The target is the carbon storage regulator CsrA from Pseudomonas.

Target sequence: MLVIGREVGEIIVIGDDIRIMVVESRDGVVRFGVEAPREVPVHRAEVYKRIKEAEQGLISPEPTSSRIGPRRGLAC

Starting binder sequence: SMKLYLTIILEKDDDGKYPVKLEIRAENGSSDAWYIFASKSLEKAKRFFNRIVREARELEKNLDIEVKVIPL

The two are predicted to dock like this:
């Protein structure tokens, strides 16, 4: 997910490692991104659930859910 | 510019892990959530959770955000 033009979201950093960005803000709709160093795995809540199900053998993990943009591991 | 509402939550999963969830809500209703940590060790999860809470509350002092905390 990438960034929206120059209206770039403000970046809020928690503890020097969790970065929160506003990636889209228009017409009362705001979208967020969260980024962390490689050793801190960050997942959107719905993705985390699918990873758990795959660990239990119910579905395949989708490390290449194909369209995942190379946003450096941003959990979008 | 806009006010954000951060909620930091320590949970217990069905599989014995203790994830830490971050919910982010804008004042106009948009919201998303992420898991930013998970461990089978409650002690490790509590240490991560407490650190993130402390750091987030420091942000409240300087930014227009509100932090809510939901422990186990």
């Amino acid at each position: 997910m990438l960034v929206i033009g120059r209206e770039v979201g403000e970046i809020i950093v928690i503890g020097d490692d969790i970065r929160i960005m506003v990636v889209e803000s228009r017409d009362g709709v705001v979208r967020f991104g969260v980024e962390a160093p490689r050793e801190v795995p960050v997942h959107r809540a719905e993705v985390y659930k699918r990873i758990k199900e795959a660990e239990q053998g119910l579905i395949s993990p989708e490390p290449t859910s194909s369209r995942i943009g190379p946003r450096r591991g941003l959990a979008c | 510019s806009m006010k954000l509402y951060l909620t930091i939550i320590l949970e217990k999963d069905d599989d014995g892990k203790y994830p830490v969830k971050l919910e982010i809500r804008a004042e106009n209703g948009s919201s998303d959530a992420w898991y930013i940590f998970a461990s089978k060790s409650l002690e490790k999860a509590k240490r991560f959770f407490n650190r993130i809470v402390r750091e987030a509350r420091e942000l409240e002092k300087n930014l227009d955000i509100e932090v809510k905390v939901i422990p186990l």

All structures and binding outcomes described here are computed predictions, not measurements.

The first variant carries the binder substitutions I24V and W34F. In the starting design, I24 rests against target I20 and F32, while W34, on the third strand, contacts target F32–V34, V42–R44 and A75. The pair is strongly favored by the calculation and becomes the parent sequence, the best design so far. V24 keeps both partners, and F34 still covers target F32–V34, H43 and R44. Smaller side chains may let the binder sheet settle more closely, although neither substitution is tested alone.

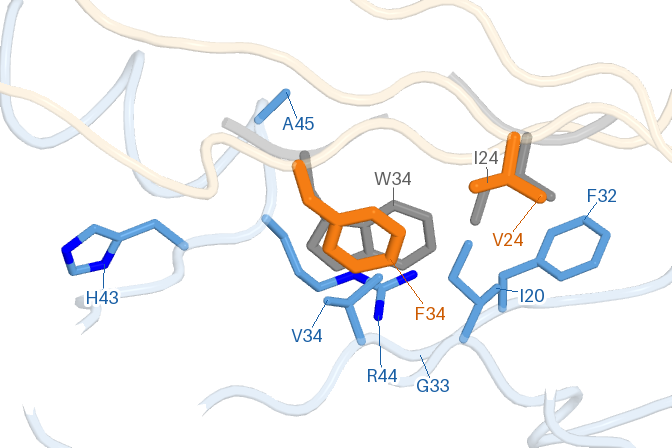
Binder W34F and I24V near target I20, F32–V34 and H43–A45, with old side chains gray, new ones orange and target residues blue. Throughout, dashed lines are the polar contacts of just the one model drawn; some don't hold up in repeat predictions, and the text doesn't count them.

The next variant combines F34Y, at the ring lying across target F32–V34, H43 and R44, with A56M, at a helix position that only grazes target I14. It is predicted to be strongly deleterious. No reliable binding mode emerges, so the effects of the added hydroxyl and the longer helix side chain cannot be traced.

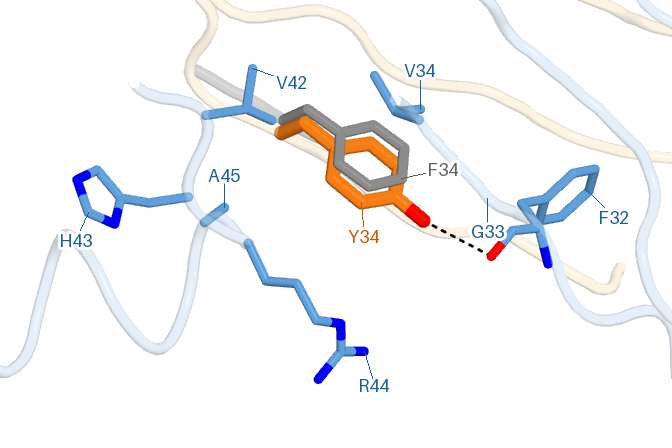
Binder F34Y with target F32–V34 and V42–A45.

K17E and I52A alter a binder loop lysine at the fringe of target K52 and a helix isoleucine that leans on target I14. The calculation strongly disfavors this variant and yields no dependable complex. Lost hydrophobic bulk at position 52 may outweigh any attraction between the new glutamate and target K52.

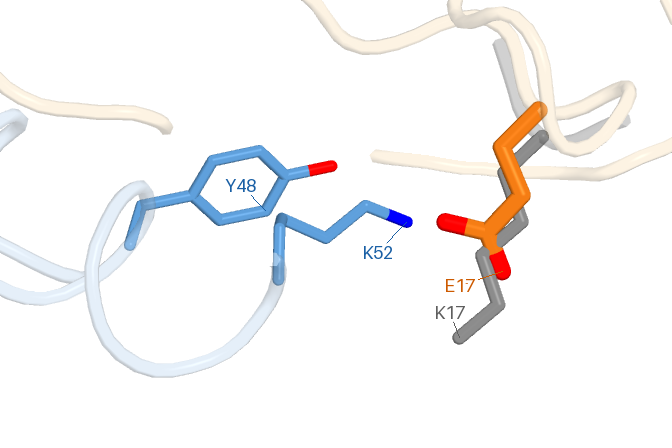
Binder K17E beside target Y48 and K52.

A26L and D32N replace two binder residues that touch target F32; D32 also hydrogen-bonds to its backbone and forms a salt bridge with target R44. Together they are strongly disfavored by the calculation. L26 reaches target I4 and V30 as well as F32, while N32 keeps the hydrogen bond but loses the salt bridge. The missing charge, crowding by leucine, or both could be responsible.

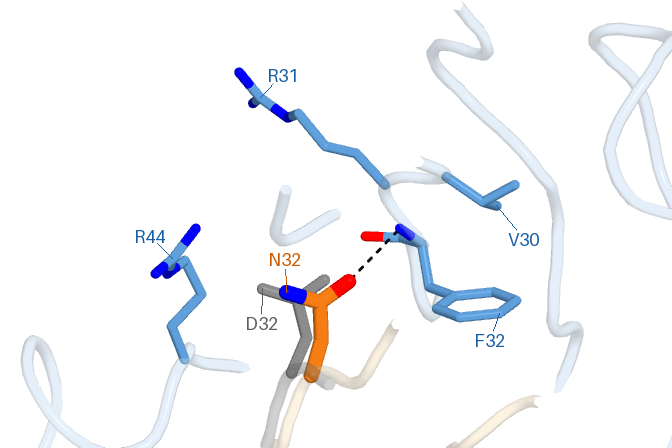
Binder D32N with target V30–F32 and R44.

S1T changes the binder's first residue, which has no consistent partner, and E55L replaces a helix glutamate that hydrogen-bonds to the backbone of target G15, near target D17. The predicted effect is strongly deleterious, and the binder's placement becomes uncertain. A leucine side chain cannot make that hydrogen bond, which may be part of the cost.

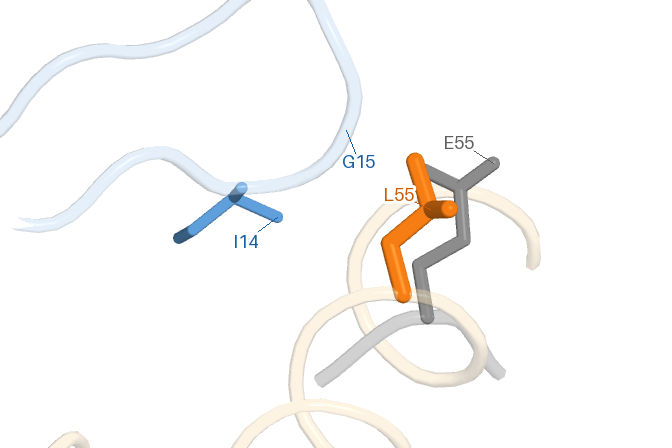
Binder E55L beside target I14 and G15.

I52L alone changes the binder helix residue resting on target I14. This substitution is predicted to be beneficial and joins the parent sequence. L52 keeps that contact; elsewhere, binder D13 and P19 meet target Y48 and binder D32 gains a salt bridge with target R31, although binder E55 loses its hydrogen bond. Leucine's different branching may subtly adjust how the whole binder sits.

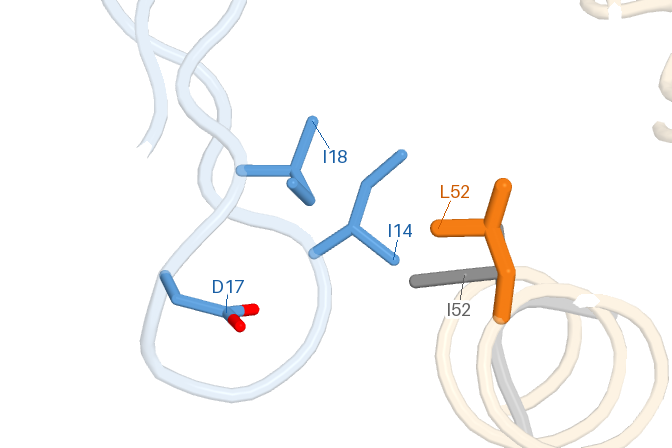
Binder I52L with target I14, D17 and I18.

D15N removes a binder loop charge close to target E55, and is paired with F34Y at the ring spanning target F32–V34 and V42–R44. The calculation strongly disfavors the combination. N15 hydrogen-bonds to target K52, E55 and Q56, and Y34 to the backbone of target F32, but binder D13 loses its packing against target Y48 and its salt bridge with target K52. The new hydrogen bonds apparently do not repay the disturbance.

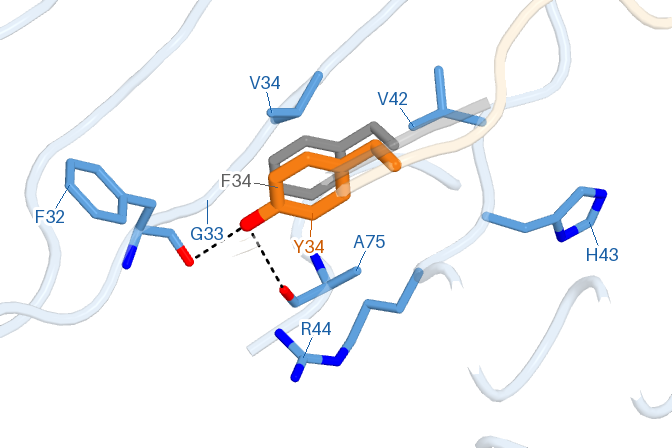
Binder F34Y among target F32–V34, V42–R44 and A75.

A33R and F34M change neighbors on the binder's third strand, where A33 pairs with the backbone of target A45 and F34 covers target F32–V34 and V42–R44. This variant is predicted to be highly deleterious, with no trustworthy bound arrangement. Arginine may crowd the backbone pairing, and flexible methionine may be a poor replacement for a flat ring.

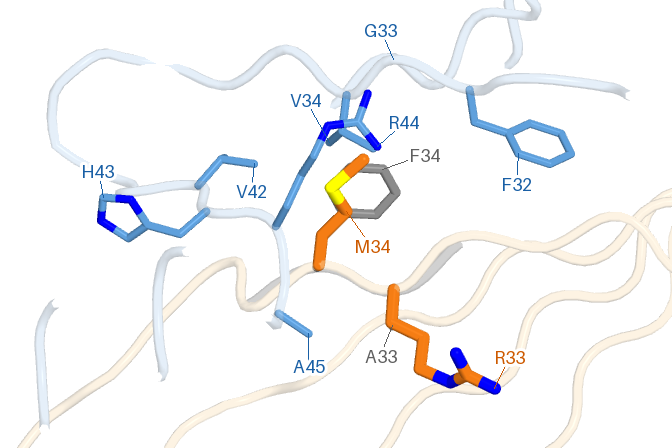
Binder F34M and A33R with target F32–V34 and V42–A45.

The following variant carries L22Y and Y35F. Binder L22 touches target I20, while Y35 pairs with the backbone of target H43 and lies against target A45 and Y48. Strongly disfavored by the calculation, the variant cannot be placed with confidence. Either the added bulk at position 22 or the missing hydroxyl at position 35 could be the cause.

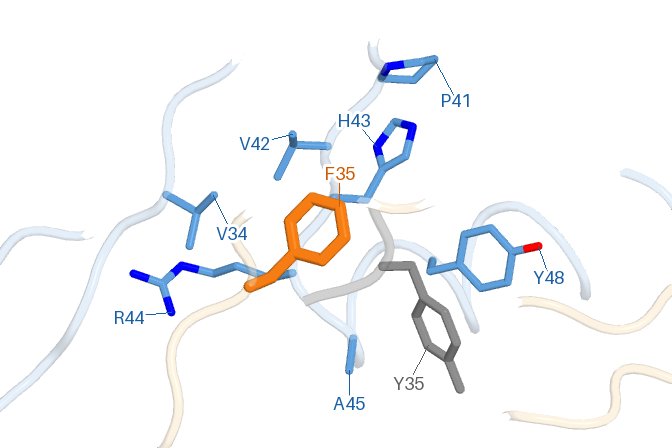
Binder Y35F, with the variant laid onto the earlier design's pose, near target V34, P41–A45 and Y48.

L4I and I36L exchange isomers at binder position 4, which contacts target F32, and position 36, which contacts target I18 and V42. The pair is predicted to be neutral, and the parent sequence is retained. Binder I4 adds contacts with target I4 and I12, and L36 adds target V40. Both sites seem to tolerate a reshaped aliphatic side chain without profiting from it.

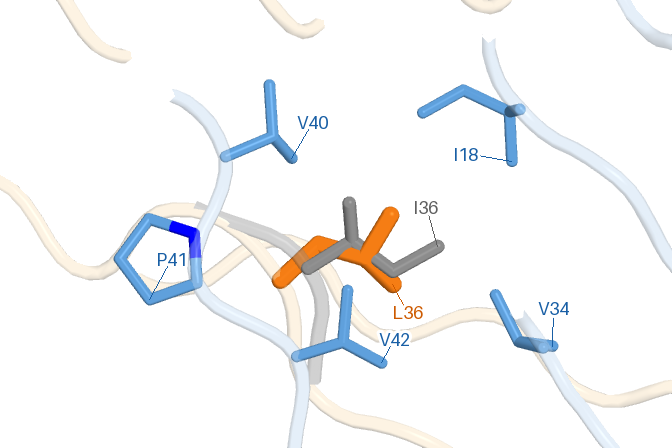
Binder I36L with target I18, V34 and V40–V42.

L4M and D32S affect two binder residues lying against target F32, with D32 also forming salt bridges to target R31 and R44. The calculation disfavors this variant. M4 extends to target I12, and S32 keeps its contacts with target F32 but trades both salt bridges for a hydrogen bond to R44. As with D32N, the lost charge is a plausible cause, though neither variant isolates it.

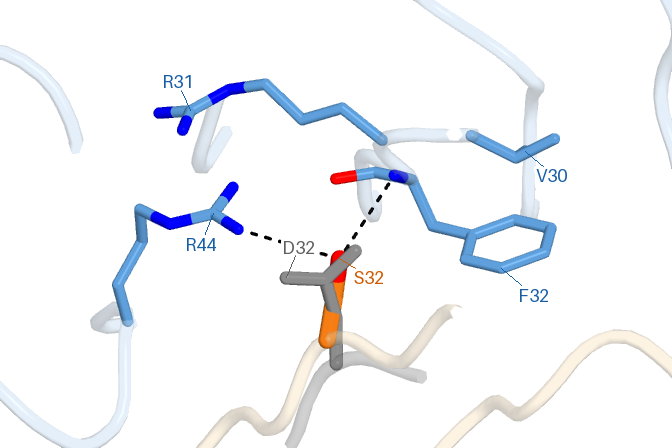
Binder D32S beside target V30–F32 and R44.

Y35W enlarges the binder ring that sits against target A45 and Y48. On its own, it is predicted to be strongly deleterious. W35 preserves these contacts and the backbone pairing with target H43, but binder D13 and P19 no longer pack against target Y48. The larger indole probably disturbs the cluster around that tyrosine.

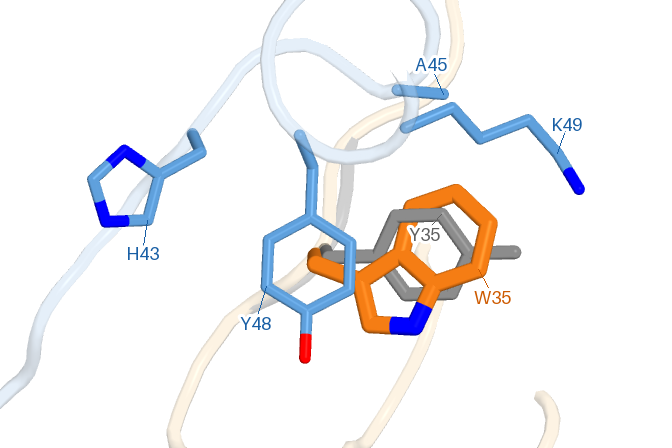
Binder Y35W with target H43, A45, Y48 and K49.

F37I and A56L change a binder strand residue paired with the backbone of target P41 and a helix alanine just within reach of target I14. The predicted effect is neutral, so neither is carried forward. I37 adds packing against target P41 and L56 engages target I14, while binder F48 shifts from target V40 to I18. The extra nonpolar contact appears to bring no net benefit.

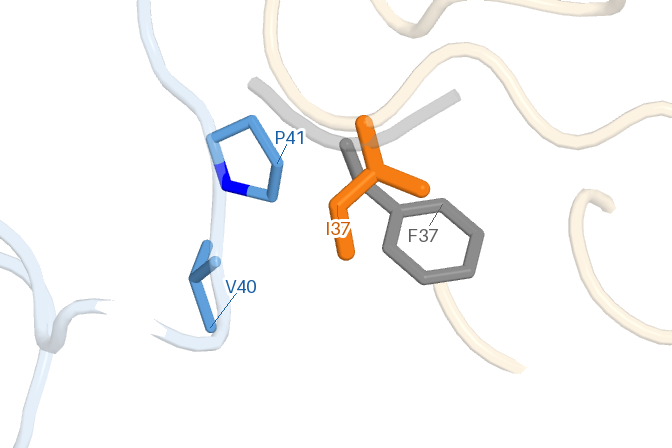
Binder F37I beside target V40 and P41.

P19A replaces the proline on the binder's second strand that rests against target Y48. It is strongly disfavored by the calculation. A19 scarcely reaches the tyrosine, binder D13 loses its packing with target Y48 and K52, and binder F37 loses its backbone bond to target P41. Proline may both supply a contact surface and hold the nearby loop in position.

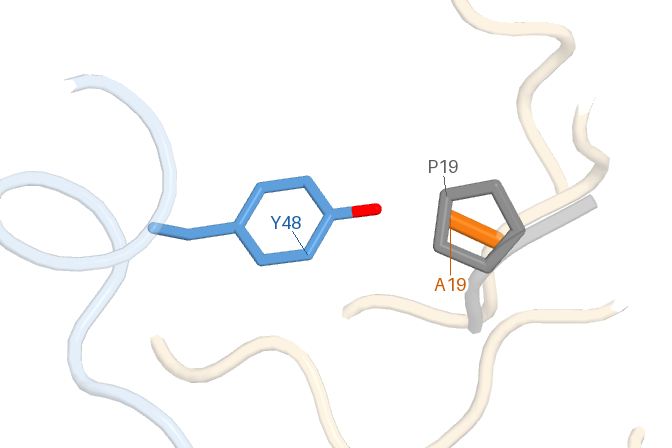
Binder P19A next to target Y48.

F34Y is now tested alone, at the binder ring covering target F32–V34 and V42–R44. The substitution is predicted to be strongly deleterious. Y34 hydrogen-bonds to the backbone of target F32 but stops packing against target F32, G33 and H43. Binder D32 loses its own bond to that backbone and its salt bridge with target R31. The hydroxyl seems to displace the ring, consistent with both earlier variants containing F34Y.

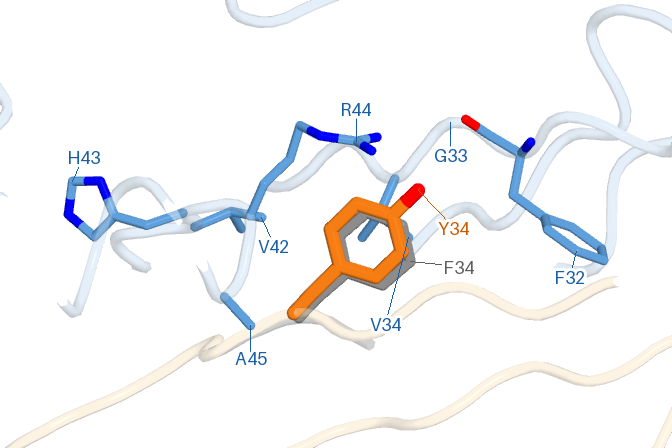
Binder F34Y near target F32–V34 and V42–A45.

E55L is also tested alone, replacing the binder glutamate that touches target G15 and lies near the like-charged target D17. The calculation disfavors it. L55 still touches G15 and removes the possible repulsion, while binder D13 loses packing with target K52. The local contacts do not explain the result.

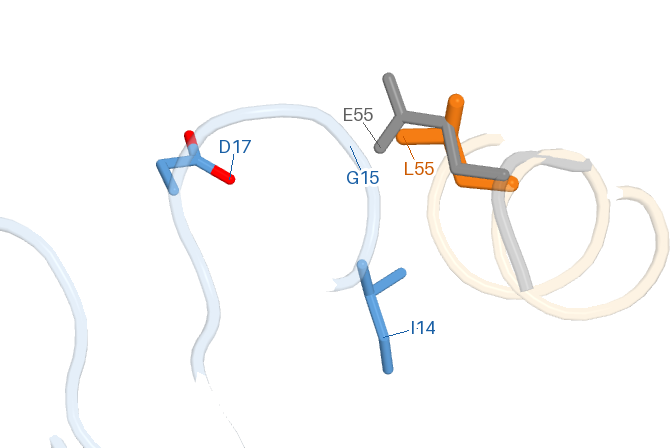
Binder E55L with target I14, G15 and D17.

A38E places an acid at a binder strand position that only brushes target Y48. Its predicted effect is strongly deleterious. E38 hydrogen-bonds to target Y48 and forms a salt bridge with target K52, but binder D13 loses its packing against both, and binder F37 unpairs from target P41. The glutamate probably competes for partners that the loop already serves.

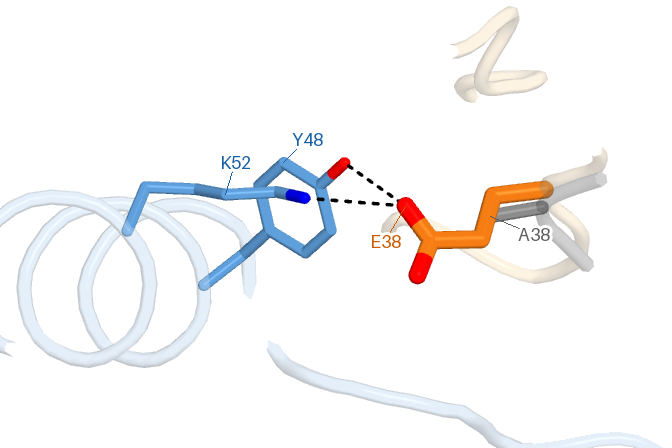
Binder A38E beside target Y48 and K52.

V24I restores the starting residue at a binder site touching target I20 and F32, and A26D replaces an alanine lying against target F32. The pair is favored by the calculation and is kept. I24 retains both partners, while D26 leaves F32 for a salt bridge with target R6. Binder M2 now pairs with the backbone of target I4 and binder L4 packs against that residue, although several contacts lapse, including binder P19 with target Y48 and binder D32 with target R31. The new charge may draw in the target's N-terminal segment, but its effect is not separated from that of V24I.

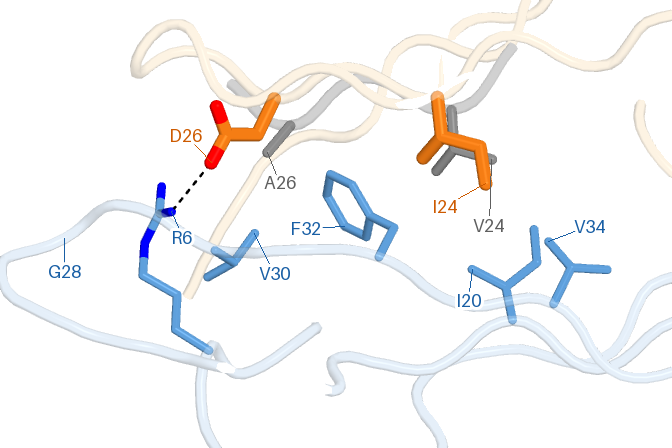
Binder V24I and A26D with target R6, I20, G28, V30, F32 and V34.

This variant is the best overall and is strongly favored by the calculation over the starting design, with a confidently predicted interface. Its net substitutions are A26D, W34F and I52L.

Final binder sequence: SMKLYLTIILEKDDDGKYPVKLEIRDENGSSDAFYIFASKSLEKAKRFFNRLVREARELEKNLDIEVKVIPL

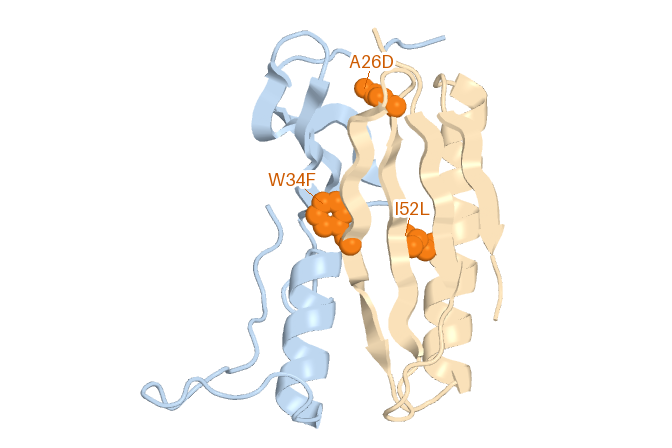
The whole final complex, with the target pale blue, the binder pale orange and side chains that differ from the start shown as orange spheres.

The predictions favor a binder whose third strand carries the interface, with the backbones of positions 33, 35 and 37 bonded to target A45, H43 and P41. Phenylalanine is the preferred residue of those tried at position 34, between target F32–V34 and V42–R44, and tyrosine suits position 35 beside target Y48. Aliphatic side chains at binder positions 4, 24 and 36 cover target I4, I20, F32 and V42, and leucine is preferred to isoleucine at position 52 against target I14. Around this nonpolar center, aspartates at binder positions 13, 26 and 32 pair with target K52, R6 and R44, respectively.

The predictions also favor keeping binder P19 and E55, and avoiding a hydroxyl on the ring at position 34, a larger ring at 35 and glutamate at 38. Paired substitutions suggest, less firmly, avoiding a neutral residue at 32 or a small one at 52. Added contacts are not enough in these models: extra nonpolar packing can be neutral, and new polar bonds are disfavored where they unsettle the ring at binder position 34 or the cluster around target Y48.